Designing a minibinder for DNA polymerase III subunit chi

How does a small helical protein grip a surface made largely of loops? This site on the chi subunit of DNA polymerase III, from Pseudomonadota, mixes prolines and aromatic rings with acidic side chains and exposed backbone, so a binder meets oily and polar chemistry side by side.

The target sequence is: MTEVHFYHNAHDLLGATCRLTAKAFGAGRKVTVLLPDAEHARTLDALLWTDPPTGFVPHVPSTSPLAGETPVTLTTSTPDGDWPHDDVLINLAPALPPRFEQFKMVVEVVGAEEHHRQPARERWRHYAAQGFAPTPHNMRRG

The 71-residue starting binder is: MTEEEIKKLIEESREKVRKNPNVPPPFKGGAKLFEYHLEQLVKMPDSEEKEKRVKRLSETLDREIKKAKEQ

Backbone model:
């Protein structure tokens, strides 16, 4: 049921994430972006304001009282229970997202560096072992 | 932009949101999101980043209002 996509070899990790988020938002999808720490979240927050150059992607933190009404949310933590949305999860965190099967689609964004690739190989194995056939996308230029 | 120009643009944007509660049209509650971001921008220290965000929000708001009037 859940589609799993790996966008790997991203030389600009957060730029690629921003473009994928904006594309999903532009297609009318609800997007949850899971980030590994506050620094990554701050950088993506700033990028979503200016990329694409003709507008910004409206977004709030997952802890906001507006999270349920907002099509794009950013978080650095995972909920104990159900996620606020059930559409698209974009993951940059090293651990397997808990209850990822709640989403229609999981998008794994993987940097070109080994410290990103090694944990991502483990997540790929976990998805595959659970019967989710991951689809790779090589981001050689992005 | 000067600090005063940025403040003026924020206030103009807040008024536009109040007068157009159903904008931006891509989702219900869009006016609440513009209000949220405008409140965050008011709290933000003056910086090149603040100026960029205020300009981008204002441009997006104007575009969505124009689209809503043209339907």
């Amino acid at each position: 049921m859940t589609e799993v996509h790996f966008y790997h070899n991203a030389h600009d990790l957060l730029g690629a994430t921003c473009r994928l988020t904006a594309k999903a938002f532009g297609a009318g999808r609800k997007v949850t972006v899971l980030l590994p720490d506050a620094e990554h979240a701050r950088t993506l927050d700033a990028l979503l304001w200016t990329d694409p150059p003709t507008g910004f992607v409206p977004h709030v933190p997952s802890t906001s009282p507006l999270a349920g009404e907002t099509p794009v949310t950013l978080t650095t933590s995972t909920p104990d229970g159900d996620w606020p949305h059930d559409d698209v999860l974009i993951n940059l965190a090293p651990a397997l997202p808990p209850r990822f099967e709640q989403f229609k689609m999981v998008v794994e964004v993987v940097g070109a560096e080994e410290h990103h690739r090694q944990p991502a190989r483990e997540r790929w194995r976990h998805y595959a072992a659970q019967g989710f056939a991951p689809t790779p996308h090589n981001m050689r230029r992005g | 932009m000067t600090e005063e120009e940025i403040k003026k643009l924020i206030e103009e944007s807040r008024e536009k949101v109040r007068k157009n509660p159903n904008v931006p049209p891509p989702f219900k509650g869009g006016a609440k999101l513009f209000e949220y971001h405008l409140e965050q921008l008011v709290k933000m220290p003056d910086s090149e980043e603040k100026e960029k965000r205020v300009k981008r929000l204002s441009e997006t708001l104007d575009r969505e209002i124009k689209k809503a009037k043209e339907q």

Nothing here is measured; every structure and outcome is a prediction. Each design adds substitutions to the baseline, meaning the best binder so far, and they carry forward only if they improve on it.

The first design changes H to N at position 37 and L to F at position 57. If both substitutions are made, predicted binding is comparable, so the starting binder remains the baseline. In helix 2, N37 keeps histidine's hydrogen bond to the backbone of target H59. In helix 3, F57 lies against target W49 and F56, as leucine does. Both replacements appear to cover the same basic jobs.

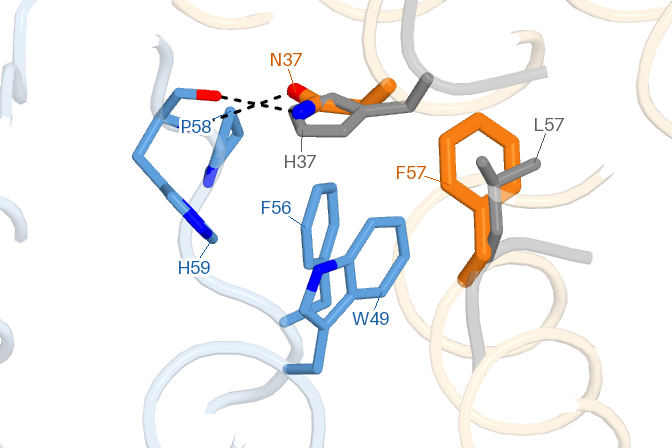
H to N at position 37 and L to F at position 57, with old side chains gray, new ones orange, and target W49, F56, P58 and H59 blue. In every panel, a dashed line is a polar contact in that particular model; only those that persist from model to model count as bonds in the text.

Next comes F to Y at position 27, in the binder's loop. By the model's reckoning, this variant binds about as well as the baseline. Either ring rests against target F25, P58 and P71, and the added hydroxyl finds no new partner.

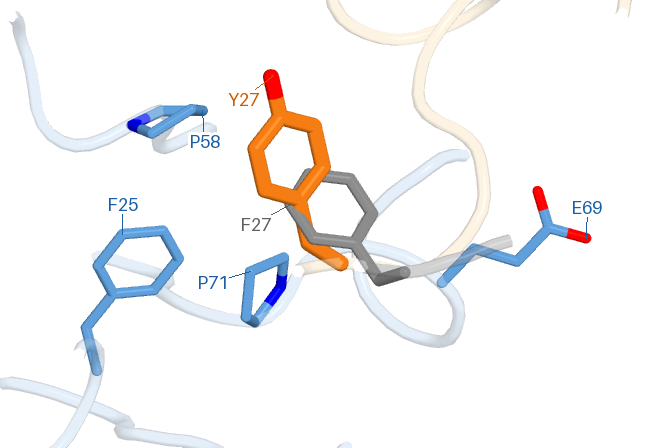
F to Y at position 27, beside target F25, P58, E69 and P71.

With Y to I at position 36 and L to R at position 41, the complex is predicted to hold far less tightly. In the baseline, these helix 2 residues cover nonpolar surface: Y36 meets target V60 and L66, and L41 meets target W49. The variant cannot be placed reliably. Losing a ring or adding a charge could each be responsible.

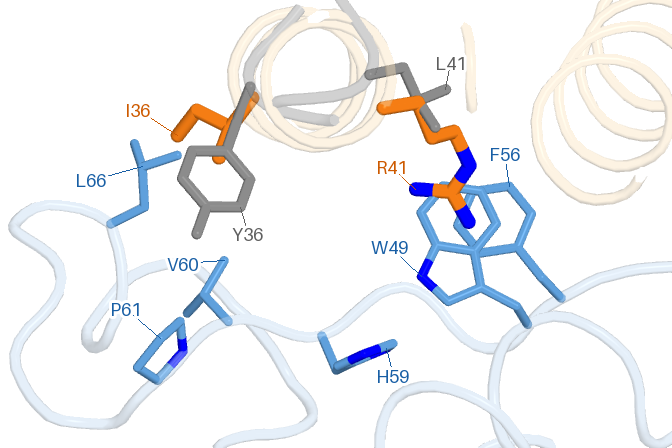
Y to I at position 36 and L to R at position 41, overlaid on the earlier pose near target W49, V60 and L66.

Another design changes L to Y at position 33, also in helix 2. Of the two, the better predicted binder is the variant, which becomes the baseline. Leucine touches target P58 and T70. Tyrosine keeps both, reaches target F56 and V60, and hydrogen bonds to the backbone of target H59. A broad ring with a polar tip seems to suit this mixed surface, outweighing a lost salt bridge between binder K32 and target E69.

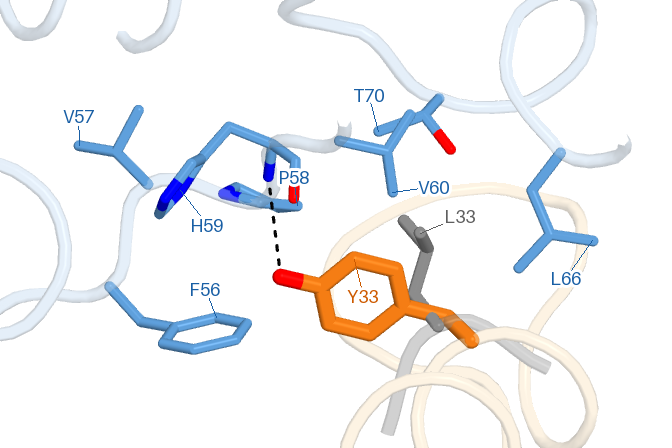
L to Y at position 33, among target F56, P58, H59, V60 and T70.

Changing E to K at position 49, in helix 3, is expected to leave the binder less able to bind. The glutamate only grazes target A46, and lysine makes no lasting contact. The charge reversal may disturb local electrostatics, but the contacts do not explain the loss.

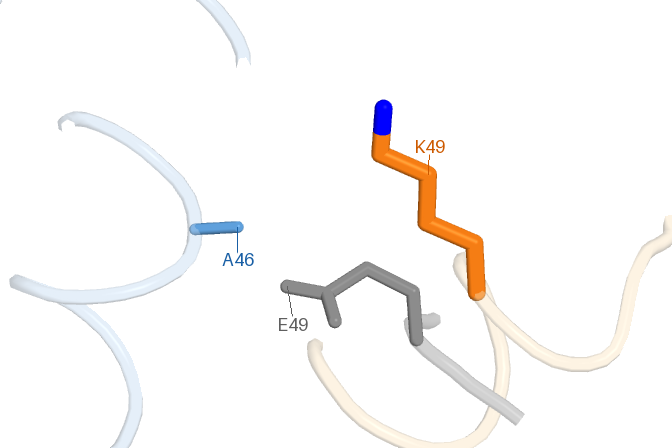
E to K at position 49, near target A46.

Given Y to Q at position 36 and R to V at position 53, predicted binding drops sharply. Binder Y36 normally lies against target V60, S64 and L66, while binder R53 pairs with target D45 and leans on target W49. No dependable binding arrangement emerges for the variant. A ring and a salt bridge disappear together, so neither can take the blame alone.

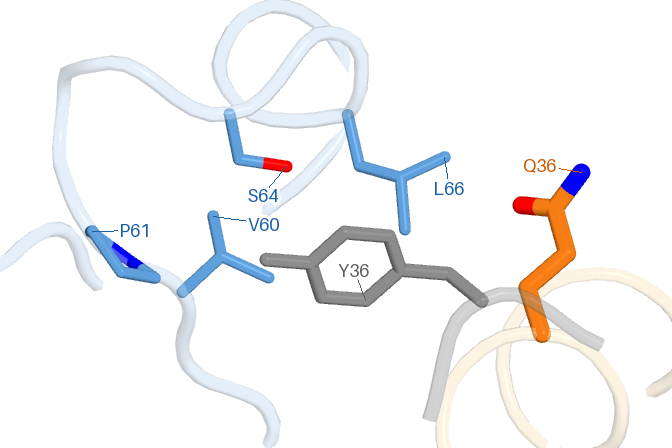
Y to Q at position 36, beside target V60, P61, S64 and L66.

If E to V at position 49 is combined with L to M at position 57, binding is expected to be poorer. Valine loses the faint touch on target A46, methionine keeps leucine's contacts with target W49 and F56, and binder K32 regains its salt bridge to target E69. None of this clearly accounts for the decline.

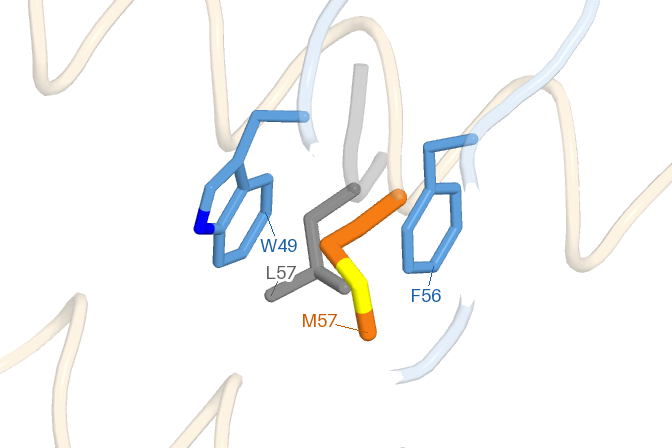
L to M at position 57, beside target W49 and F56.

The next design changes R to D at position 53, in helix 3. The model rates it about level with the baseline, so arginine stays. Aspartate gives up the salt bridge to target D45 and sits near that like charge, but pairs with target R42 instead. The new bridge may offset both the repulsion and the backbone hydrogen bonds that binder R56 loses.

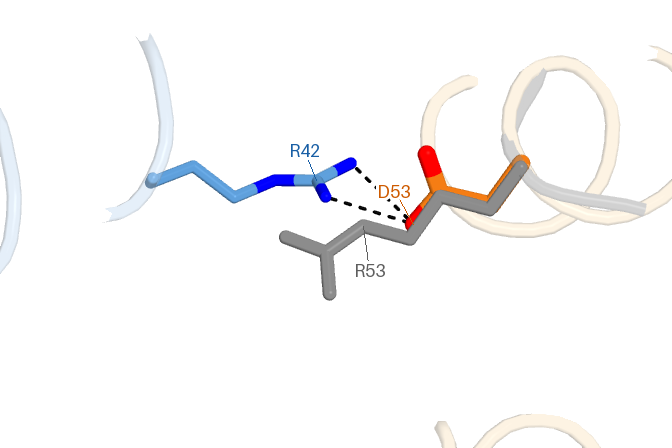
R to D at position 53, near target R42, with the old binder overlaid on the new pose.

With Y to F at position 36, the modelled complex holds about as tightly as the baseline. Phenylalanine loses contact with target S64 but still covers target V60 and L66. This suggests that the hydroxyl is dispensable while the ring remains.

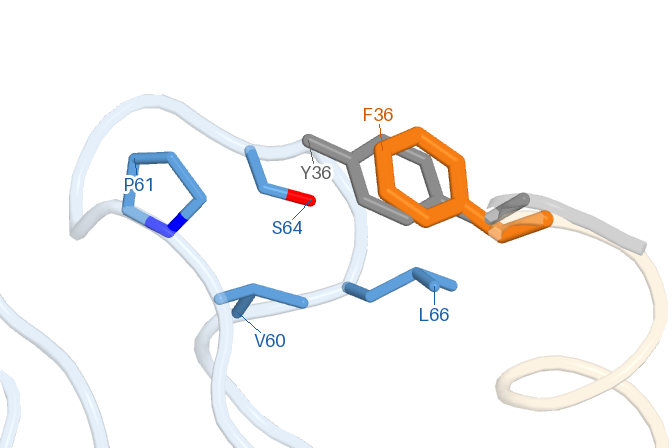
Y to F at position 36, beside target V60, P61, S64 and L66.

Back in the binder's loop, a design changes P to F at position 25. Of the two, the variant is by far the better predicted binder, and it becomes the baseline. Proline has no stable contact, whereas phenylalanine nestles against the target's F25, F56 and P58, probably burying more oily surface. Its neighbors adjust: binder P26 takes over target P58 and P71 from binder F27, and binder K32 again pairs with target E69.

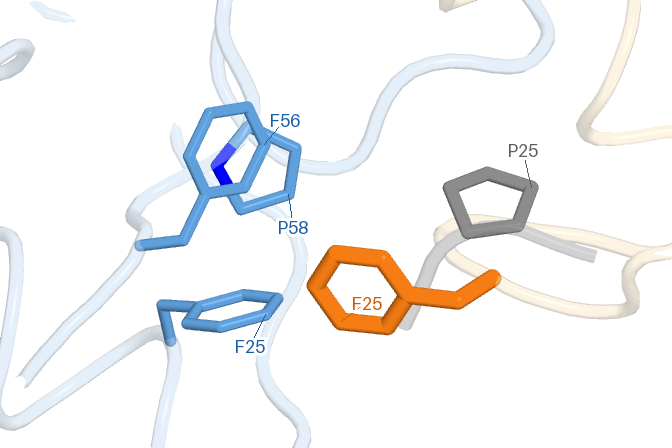
P to F at position 25, among the target's F25, F56 and P58.

On its own, R to V at position 53 is expected to leave the binder much less able to bind. Valine still touches target W49 but cannot form the salt bridge to target D45, and binder F25 loses its target contacts too. Since aspartate is tolerated in an earlier baseline and forms its own bridge, a charged anchor here may help seat the whole binder.

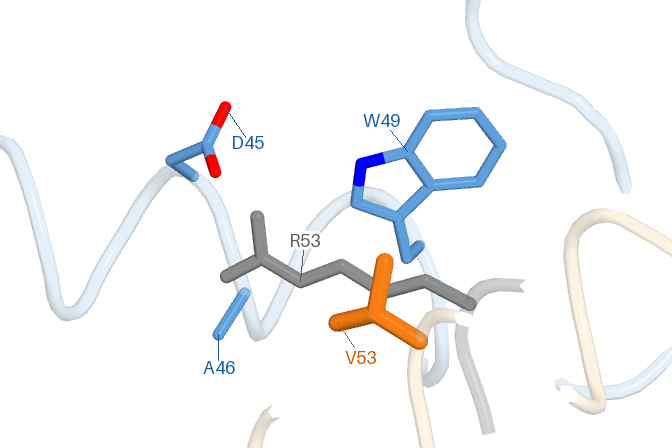
R to V at position 53, near target D45, A46 and W49.

Given A to L at position 68, near the end of helix 3, computed binding falls. Neither side chain steadily touches the target. Binder F25 loses contact with target F56, although how the substitution would cause that is unclear.

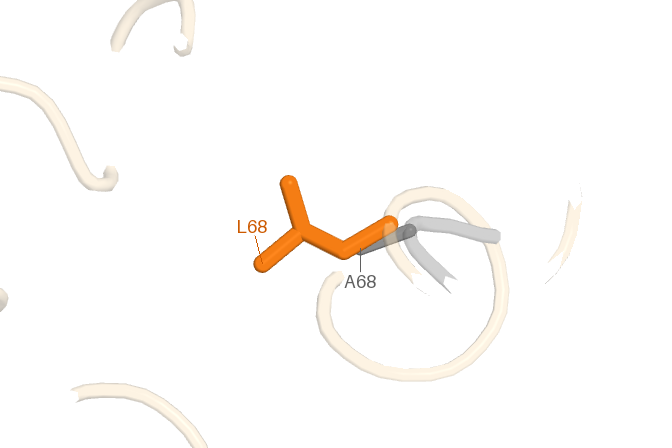
A to L at position 68, with no target residue close enough to draw.

If G to L at position 29 and H to Y at position 37 are made together, predicted binding is poorer. Unlike glycine, leucine brushes target P58, E69 and P71. Tyrosine keeps histidine's links to target W49 and H59 and adds target F56. Meanwhile, binder F25 parts from target F25, and binder P26 from target P71, so the added bulk may unsettle the loop.

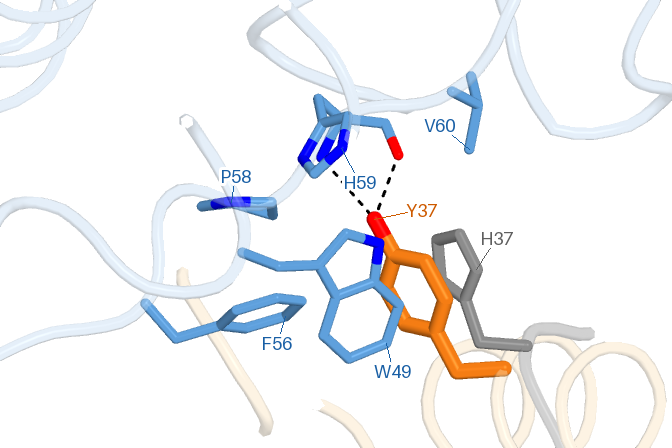
H to Y at position 37, among target W49, F56, P58, H59 and V60.

Next is Y to G at position 33. By the model's reckoning, this is a far weaker binder, with no reliable placement on the target. Glycine removes the side chain that spans target F56, P58, V60 and T70, and it may also loosen helix 2. The predicted order of tyrosine, then leucine, then glycine suggests that this space rewards being filled.

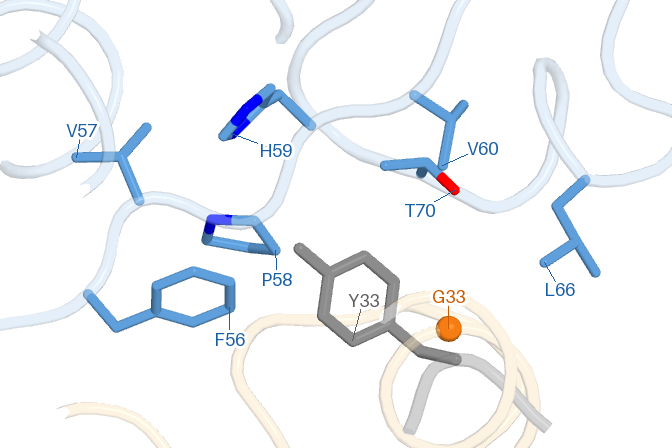
Y to G at position 33, among target F56, P58, H59, V60 and T70.

With T to Y at position 60, in helix 3, the complex is predicted to hold far less tightly. Both side chains touch target F56, so the larger ring gains no new partner. Binder F25 loses target F25, and binder P26 cedes target P58 and P71 to binder F27. Tyrosine may be crowding the loop out of place.

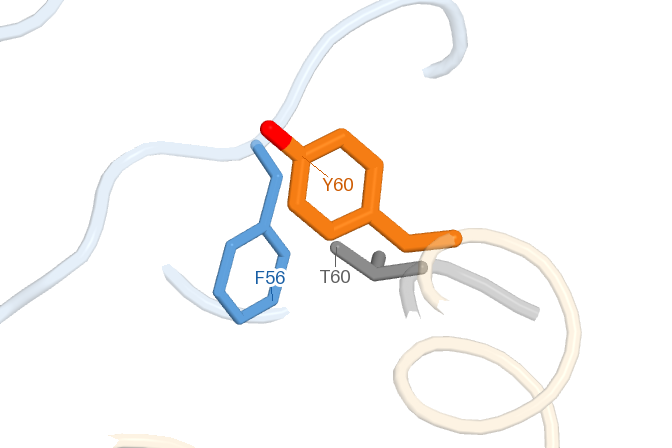
T to Y at position 60, beside target F56.

Another design pairs P to Q at position 24 with K to A at position 43. Between baseline and variant, the prediction favors the variant, and both substitutions carry forward. Neither position holds a target contact before or after. An effect on loop flexibility or on helix 2 is conceivable, but the contacts offer no explanation, and neither substitution is isolated.

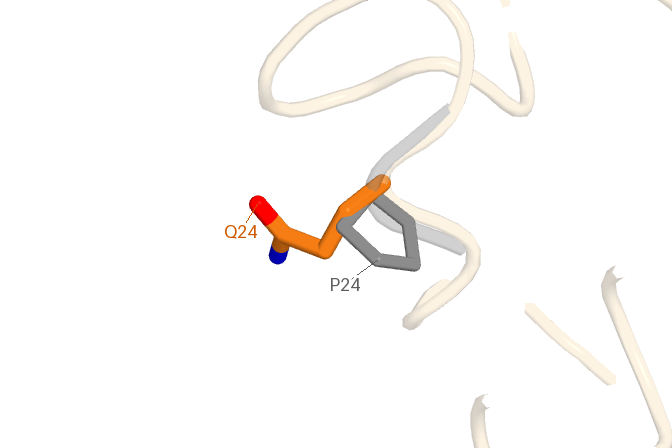
P to Q at position 24, with no target residue close enough to draw.

Made alone, G to L at position 29 is expected to leave the binder far less able to bind. Where glycine makes no lasting contact, leucine presses against target E69 and T70. Binder F27 loses those same partners, and binder Y33 loses target V60. The new side chain seems to compete with residues that are already well placed.

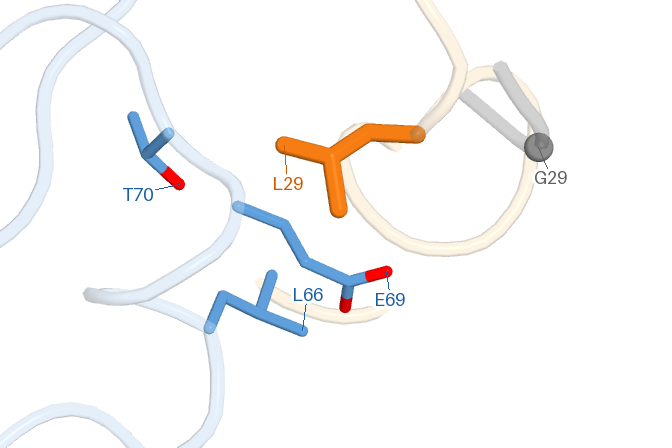
G to L at position 29, near target L66, E69 and T70.

Given only H to Y at position 37, modelled binding drops. Tyrosine retains the contact with target W49 and the hydrogen bond to the backbone of target H59, and adds packing against target H59 and V60. However, binder F25 loses target F56, suggesting that the larger ring fits at the loop's expense.

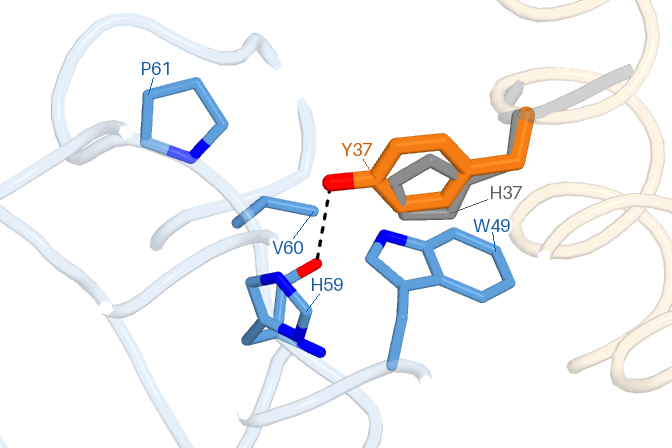
H to Y at position 37, beside target W49, H59, V60 and P61.

If V to I at position 23 is made, binding is predicted to be comparable, and the baseline stands. Neither residue settles against the target from this loop position, so an extra methyl group plausibly matters little.

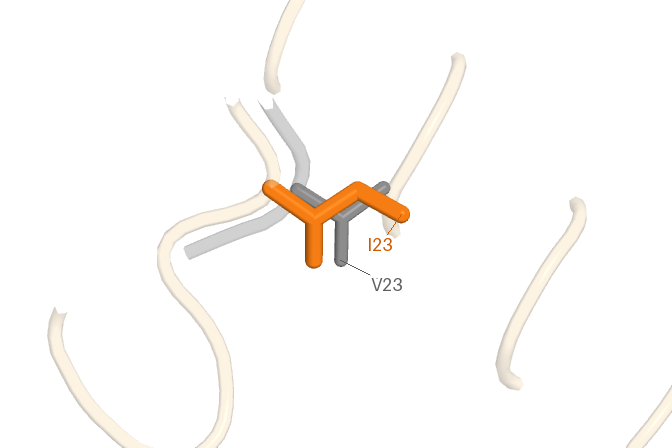
V to I at position 23, with no target residue close enough to draw.

The best design overall carries P to Q at position 24, P to F at position 25, L to Y at position 33 and K to A at position 43. It has a confidently modelled interface and is predicted to bind far better than the start.

Its sequence is: MTEEEIKKLIEESREKVRKNPNVQFPFKGGAKYFEYHLEQLVAMPDSEEKEKRVKRLSETLDREIKKAKEQ

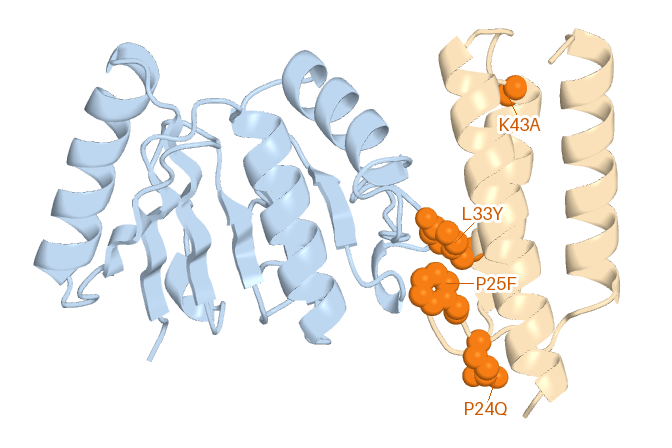
The whole final complex, with the target pale blue, the binder pale orange and the side chains that differ from the start as orange spheres.

For this target, the predictions favor aromatic rings around its F56 and P58: phenylalanine at binder position 25, and tyrosine at 33, which also hydrogen bonds to the backbone of target H59. Either ring serves at binder position 36, over target V60 and L66. Position 37 appears to suit a compact hydrogen-bonding residue, and position 53 a charged one that can find a salt bridge. Binder L57 supplies nonpolar contact with target W49, while binder R56, never varied, hydrogen bonds to the target's loop backbone.

The predictions disfavor stripping the side chain from binder position 33, putting valine at 53, or adding bulk at 29, 37 and 60, where it seems to disturb the loop's fit. Lysine at 49 and leucine at 68 are also disfavored, for reasons the contacts leave open. A new contact is best judged together with whatever the rest of the binder gives up to make it.